# Nanobody variants against small ribosomal subunit protein eS19

Target eS19: MVTVYDVKAEPLIMEAAEDLEEEFDAPEWTNLVKTGSDRERPPEQENWYHIRSAAILRKIYTDGPLGVSRLRTVYGKRKDNGHGPEHQGKASGKVIRTALQNLEEAGLVETEEGEGRVITEEGQAFLDEKSEEVY

Starting nanobody, numbered sequentially: QVQLVESGGRLVQTGGSLRLSCAASGDTDSIELVGWFRQAPGKEREFVAAIFWGDGSTYYADSVAGRFTISRDNAKNTVALQMNSLKPEDTAIYYCAALVLETEDQPAVYWGQGTQVTVSS

The predicted pose of the binder on its target:
């Protein structure tokens, strides 16, 4: 049986992100290209929000339980490079919290009190299926 | 506040290569990701490629996957787009854009003024 551990992360994340587009809409604030009211249909949208959401789902699968604080550090950028070896920037909590809410509403993760988010049986099956598709 | 300046656009022949650069200045530590977009005459602006400022993850539109590479030079606060195997369909004004999450996670998007790429047949 092919699982998340049998495939490269990037192809898996990209495949999963396409399916996540069907599970939830990206929040309006994620749209870098502002759509006008006078357009008959929106321009092709960048898919970074769903890609980041899929990456978070995979990270919870492999390293969970994980909460917002740990995920902000995982995706954070370095600050004051070359100084203080333990200074790590943190990613925006808005992206992380919103993605976790969407994933939980889709049934792919659940809250484990005191521990953060853990993958559900449905979330595990979802990513294992995508892993087989990119294998 | 973030300012973006694109450079490198020019006329090239089909099959050629070109490297675009996007120089970021100002509060660059607040950038979440940088993307390249393009707009051909008479068409809507479309996504090309993006890179996350923190972990450096990248992704690409299907139309350019395998031909274009986005990268970041942390030392110079620049984002580059290496474009190979250029086609006439790649002719467009190329823009870089930065998603910035400011006070209380209020998002803001900053755009450059664009650089013209023309691919002749």
């Amino acid at each position: 049986m092919v699982t998340v551990y049998d495939v490269k992360a990037e192809p898996l994340i990209m495949e999963a992100a396409e399916d996540l587009e069907e599970e939830f809409d990206a929040p309006e604030w994620t749209n870098l290209v502002k759509t006008g009211s006078d357009r008959e249909r929106p321009p092709e949208q960048e898919n970074w929000y769903h890609i980041r959401s899929a990456a978070i789902l995979r990270k919870i699968y492999t390293d969970g339980p994980l909460g917002v604080s740990r995920l902000r550090t995982v995706y954070g950028k370095r600050k004051d490079n070359g100084h203080g070896p333990e200074h790590q920037g943190k990613a925006s909590g808005k992206v992380i919290r919103t993605a976790l809410q969407n994933l939980e509403e889709a049934g792919l993760v659940e809250t484990e009190e005191g521990e953060g988010r853990v993958i559900t049986e449905e979330g595990q099956a979802f990513l294992d299926e995508k892993s087989e598709e990119v294998y | 506040q973030v300012q973006l300046v694109e450079s490198g656009g020019r006329l090239v022949q089909t099959g050629g290569s070109l490297r675009l650069s996007c120089a970021a200045s100002g509060d660059t530590d607040s950038i979440e990701l940088v993307g390249w977009f393009r707009q051909a005459p008479g068409k809507e602006r479309e996504f090309v490629a993006a890179i996350f400022w923190g972990d450096g993850s990248t992704y690409y539109a299907d139309s350019v996957a395998g031909r274009f590479t986005i990268s970041r030079d942390n030392a110079k606060n620049t984002v580059a787009l290496q474009m190979n195997s250029l086609k006439p369909e790649d002719t467009a004004i190329y823009y870089c854009a930065a998603l910035v999450l400011e006070t209380e996670d209020q998002p803001a998007v900053y755009w450059g003024q664009g650089t013209q790429v023309t691919v002749s047949s």

All structures and binding outcomes here are computer predictions, not measurements.

## Asp29Ala and Leu101Ser

Following these changes, the target was predicted to be bound far worse than by the template (the best design so far, initially the starting nanobody). Binder Asp29 in CDR1 had hydrogen-bonded through its backbone to target Lys77, and Leu101 in CDR3 had rested against target Ser92. The variant had no reliable pose, perhaps because small, polar serine removed useful packing.

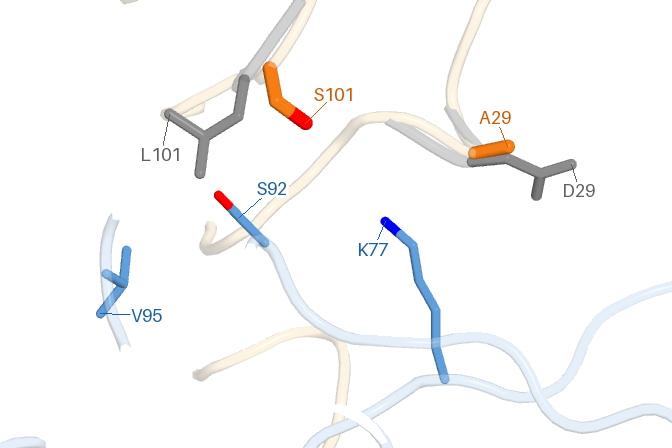
Asp29Ala and Leu101Ser on the template's pose near target Lys77, Ser92 and Val95, with old side chains gray, new ones orange and target residues blue. Here and below, any dashes link polar atoms that lie close in one sampled model; the description keeps to bonds found in a majority of the models.

## Gly54Ser and Leu99Phe

This binder was expected to bind far less avidly than the template. Gly54 in CDR2 had grazed target residues 75–77, while Leu99 in CDR3 had lain against target Leu32 and Trp48. No dependable pose emerged; a bulky ring may have crowded that hydrophobic patch.

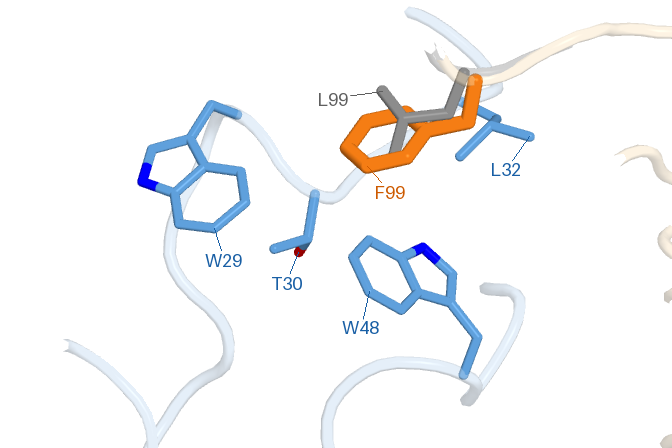
Leu99Phe on the template's pose, near target Trp29, Thr30, Leu32 and Trp48.

## Leu33Thr, Asp55Asn and Leu99Ile

For this variant, expected binding was far weaker than the template's. Binder Leu33 and Leu99 had both touched target Trp48, and Asp55 had formed a salt bridge with target Arg52. Threonine offers less hydrophobic surface and asparagine has no charge, but with the pose uncertain, no single cause could be identified.

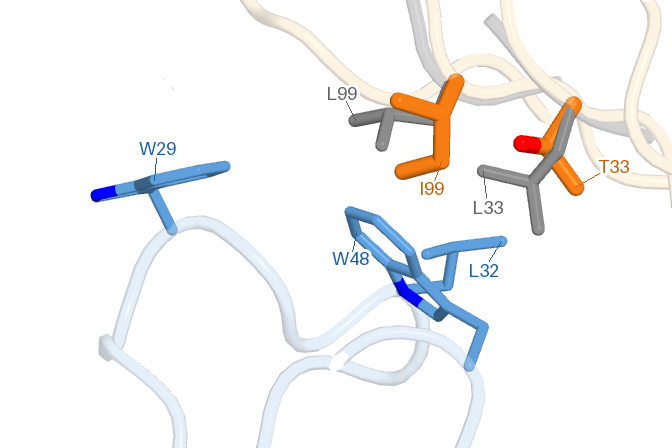
Leu33Thr and Leu99Ile on the template's pose, near target Trp29, Leu32 and Trp48.

## Thr28Val, Gly54Thr and Tyr59Trp

With these changes came looser predicted binding. Binder position 28 made no lasting contact, and Thr54 gained hydrogen bonds to the backbone of target Tyr75 and Arg78. In CDR2, Trp59 kept the tyrosine's contacts with target Trp48 and Ile51 but lost Met14, Asn47 and a hydrogen bond to the Trp48 backbone. Those losses may have outweighed the gains.

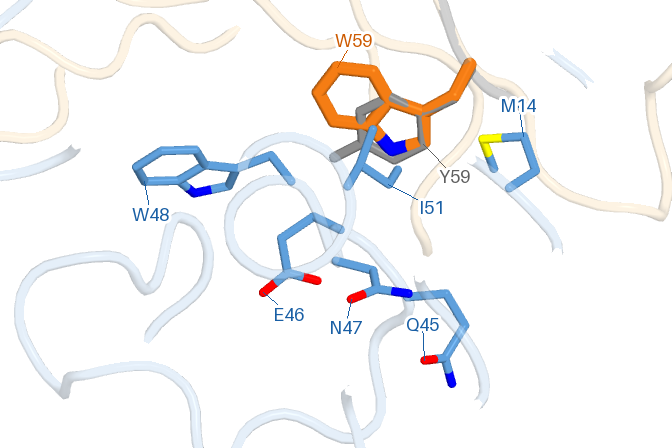
Tyr59Trp near target Met14, Asn47, Trp48 and Ile51.

## Ser30Glu and Asp105Ser

This pair appeared to leave modeled binding about the same, and the template was kept. Binder Ser30 and Asp105 had only brushed target Lys77 and Lys94, respectively, and neither replacement made steady contact. There was probably little to lose.

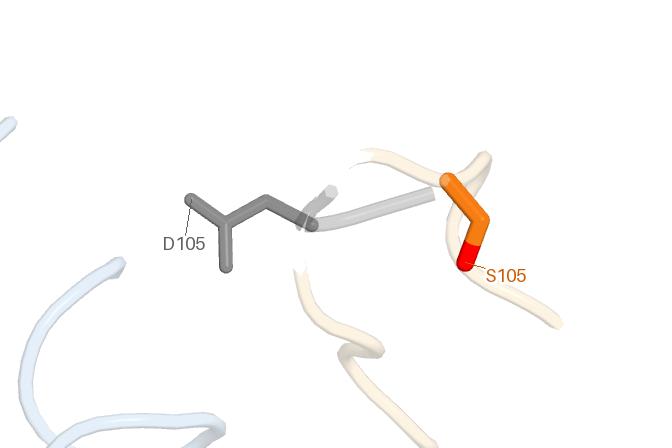
Asp105Ser, with the template laid onto the variant's pose.

## Ile31Thr and Leu101Phe

Following these changes, the target was predicted to be bound better than by the template. Binder position 31 had no stable contact before or after. Whereas Leu101 had reached only target Ser92, Phe101 also met Trp29, Lys94 and Val95. A broad aromatic ring plausibly covered this largely nonpolar surface better, although it was not tested alone. Both changes entered the template.

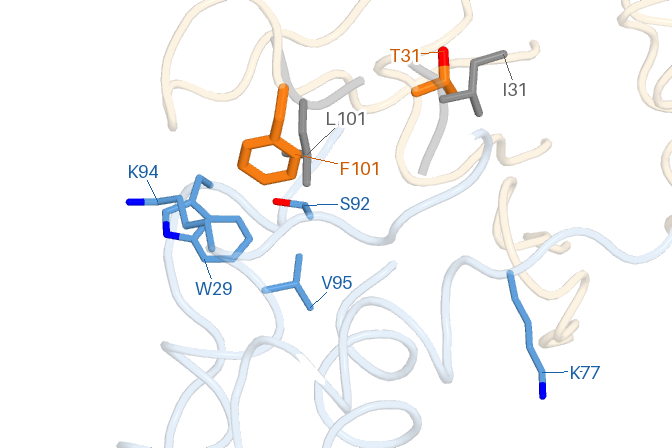
Ile31Thr and Leu101Phe near target Trp29, Lys77, Ser92, Lys94 and Val95.

## Ser57Pro, Thr58Ser and Leu99Ile

This binder was expected to bind more avidly than the template. In CDR2, Pro57 traded serine's hydrogen bond to target Arg52 for packing against Glu10 and Ile51, while Ser58 just reached Glu10. Binder Ile99 added target Thr30 to Leu32 and Trp48, and binder Glu32 shifted to form a salt bridge with target Arg52.

All three changes were carried forward. Leu99Ile had also appeared in a much poorer variant, so its effect probably depended on, or was outweighed by, its companions.

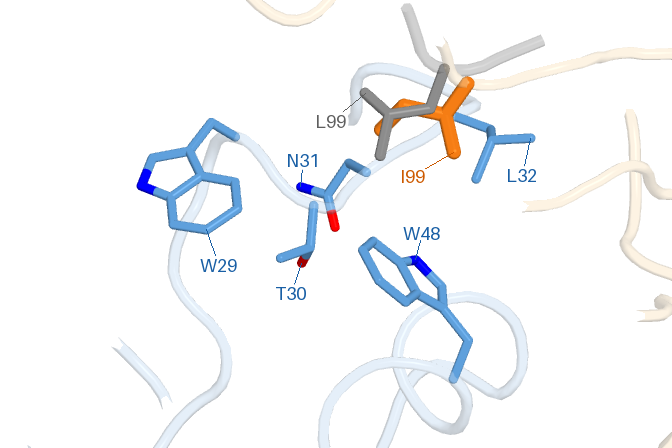
Leu99Ile near target Trp29, Thr30, Leu32 and Trp48.

## Gly54Ser and Glu104Tyr

Here, expected binding was far weaker than the template's. Binder Ser54 gained a hydrogen bond to the backbone of target Tyr75, but neighboring Asp55 lost its packing on that residue. In CDR3, Tyr104 gave up glutamate's salt bridges to target Arg72 and Arg97 without replacing them. Either the lost charge or a disturbed CDR2 could have been responsible.

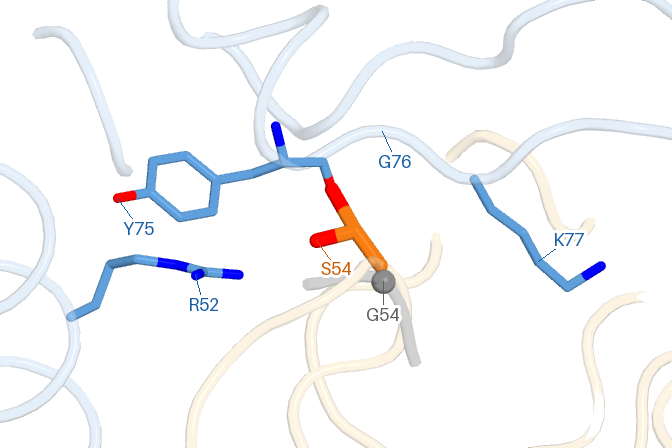
Gly54Ser near target Arg52, Tyr75, Gly76 and Lys77.

## Ala97Ser and Asp105Gln

These changes gave much looser predicted binding. Binder residue 97 went from skimming target Leu32 to skimming Gln45, and Gln105 retained its backbone hydrogen bond to target Lys94. These contacts explained little. Elsewhere, framework Phe37 lost target Leu32 and Val33, suggesting that the binder sat differently.

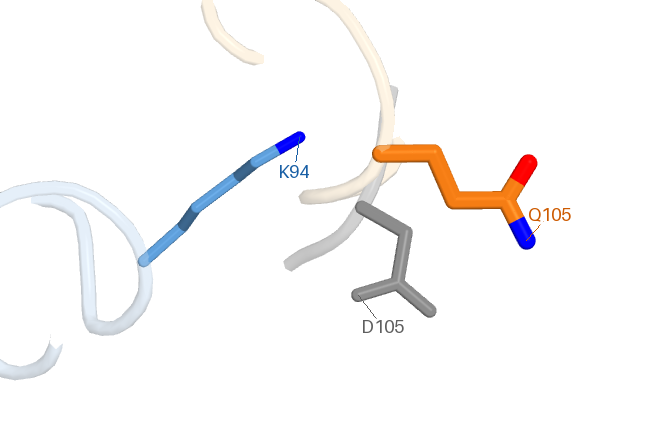
Asp105Gln beside target Lys94.

## Ser58His and Tyr59Val

In the model, this pair appeared to impair binding severely. Binder His58 made only glancing contact with target Glu10 and Met14. Val59 kept target Ile51 but lost the tyrosine's packing on Asn47 and Trp48 and its hydrogen bonds to the Gln45 and Trp48 backbones. Valine was probably too short, and it has no hydroxyl.

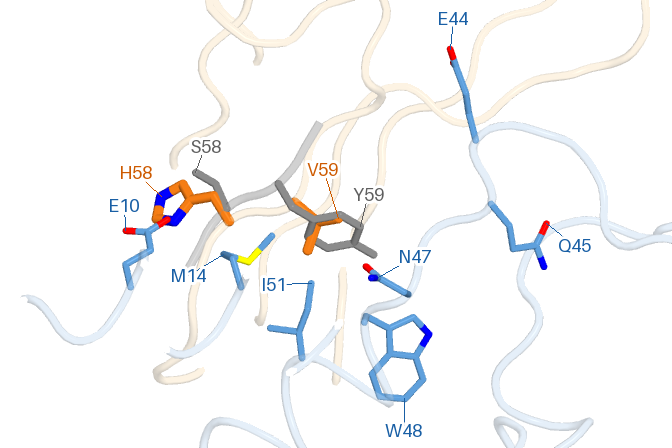
Ser58His and Tyr59Val near target Glu10, Met14, Gln45, Asn47, Trp48 and Ile51.

## Asp55Asn and Asp105Thr

After these changes, the target was predicted to be bound far worse than by the template. Binder Asp55 had touched target Tyr75 and hydrogen-bonded through its backbone to Arg52, as Asp105 had to Lys94. The pose became unreliable. Backbone bonds need no particular side chain, so removing negative charges near basic target residues may have mattered more.

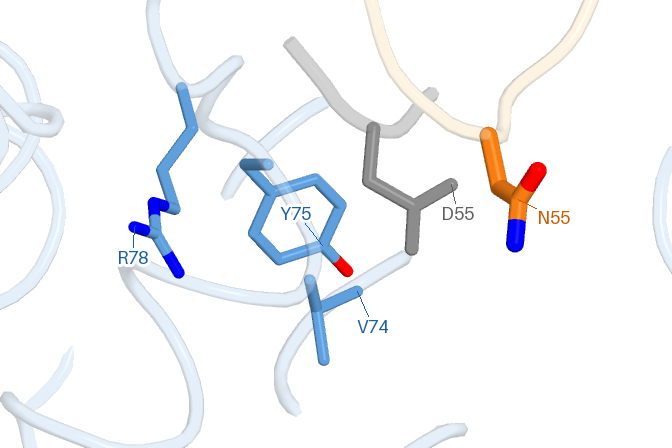
Asp55Asn near target Val74, Tyr75 and Arg78.

## Leu33Val, Phe52Tyr and Glu104Pro

This binder was expected to bind far less avidly than the template and had no trustworthy pose. Its Leu33 and Phe52 had shared target Trp48, with Phe52 also covering Ile51 and Arg52. A shorter side chain and an added hydroxyl could have spoiled that fit, while proline removed the charge that binder Glu104 had paired with target Arg72 and Arg97.

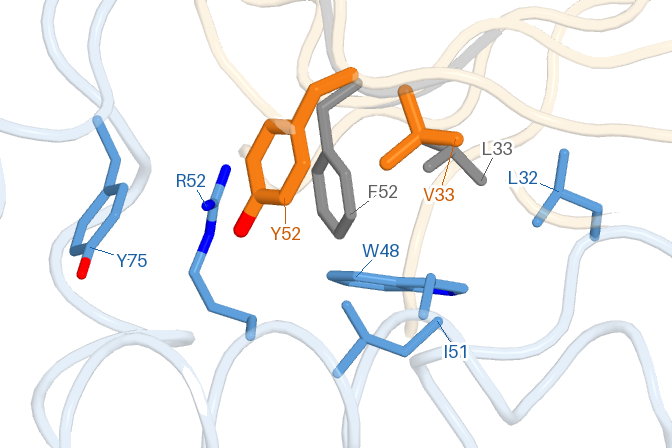
Leu33Val and Phe52Tyr on the template's pose, near target Leu32, Trp48, Ile51 and Arg52.

## Pro57Ser, Ile99Leu and Phe101Arg

For this variant, expected binding was far weaker than the template's, and its placement was uncertain. Two reversions undid the residues that had reached target Glu10, Ile51 and Thr30. Binder Phe101 had nestled among target Trp29, Trp48, Ser92 and Val95, where a positive charge was probably unwelcome.

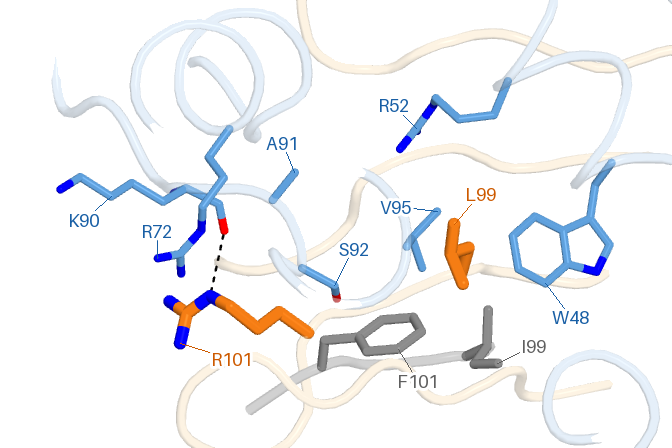
Ile99Leu and Phe101Arg near target Trp48, Arg52, Ser92 and Val95.

## Thr103Ser and Gln106Glu

These changes brought tighter predicted binding, and both joined the template. Neither CDR3 position contacted the target steadily, before or after. However, binder Asp105 gained hydrogen bonds to target Ser92 and the Lys94 backbone, while Glu104 lost both salt bridges. The benefit may have come indirectly, from a repositioned loop.

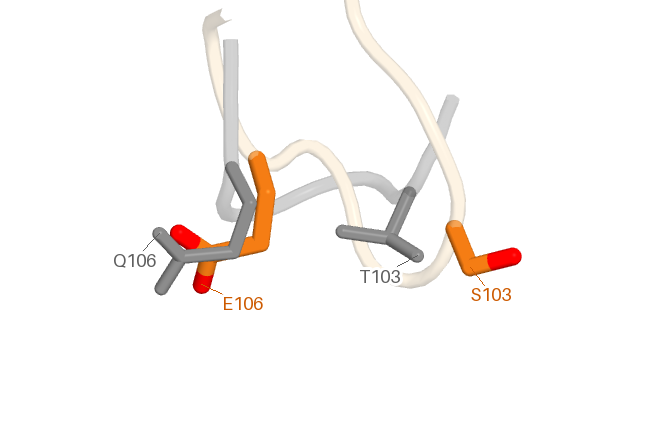
Thr103Ser and Gln106Glu, with no target residue close enough to draw.

## Asp29Glu, Leu33Ile and Phe52Asn

Together, these appeared to impair modeled binding greatly, leaving no convincing pose. Binder Asp29 had scarcely reached target Lys77, so the likelier cause lay around target Trp48. Isoleucine altered the shape of binder residue 33, and asparagine removed the ring at 52 that had also covered target Ile51 and Arg52.

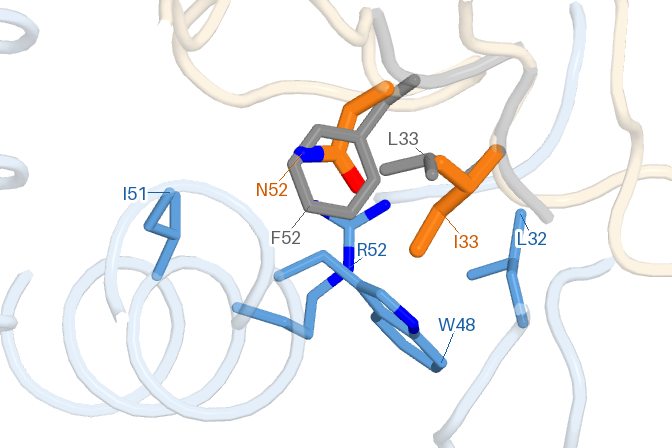
Leu33Ile and Phe52Asn on the template's pose, near target Leu32, Trp48, Ile51 and Arg52.

## Tyr59His and Phe101Leu

Following these changes, the target was predicted to be bound far worse than by the template. Binder His59 kept target Met14 and Ile51 but lost Gln45 and Trp48, including the hydrogen bond. Leu101 kept target Ser92 and Val95 but lost both tryptophans. Both smaller side chains seemed to leave useful surface uncovered.

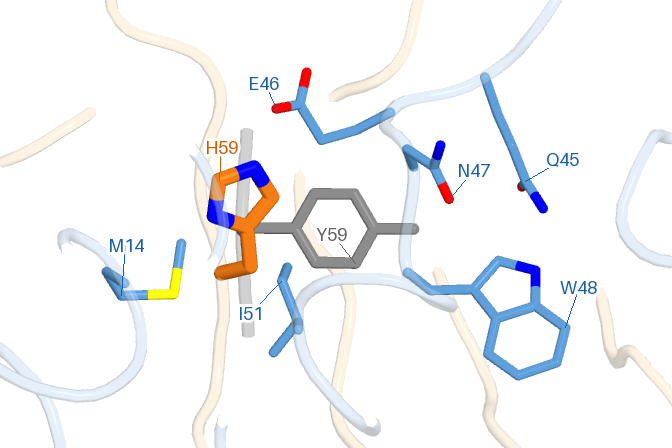
Tyr59His near target Met14, Gln45, Trp48 and Ile51.

## The final design

The best design carried Ile31Thr, Ser57Pro, Thr58Ser, Leu99Ile, Leu101Phe, Thr103Ser and Gln106Glu. It had a confidently modeled interface and was predicted to bind far better than the starting nanobody.

Final sequence: QVQLVESGGRLVQTGGSLRLSCAASGDTDSTELVGWFRQAPGKEREFVAAIFWGDGPSYYADSVAGRFTISRDNAKNTVALQMNSLKPEDTAIYYCAAIVFESEDEPAVYWGQGTQVTVSS

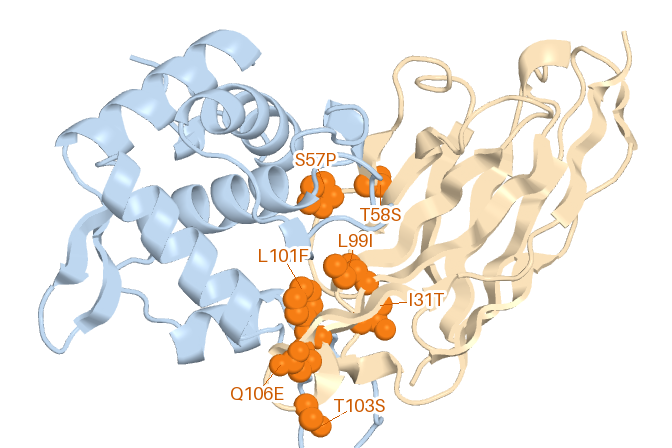
The final complex, with the target pale blue, the binder pale orange and changed side chains as orange spheres.

## What eS19 wants from a binder

The predictions favored hydrophobic and aromatic side chains around target Trp48: binder Leu33, Phe52, Ile99 and Phe101, with Tyr59 adding a hydrogen bond to the target's backbone. Binder Pro57 extended this packing to target Met14 and Ile51, while framework Phe37 and Trp111 covered target Leu32 and Val33. Acidic residues suited the basic surroundings, with binder Glu32 and Asp55 near target Arg52, and Asp105 near target Lys94 and Arg97.

The predictions disfavored replacing binder Leu33, Phe52, Gly54, Asp55 or Tyr59, and putting a small or charged residue at 101. Because changes always came in groups, these preferences remain inferences about individual positions.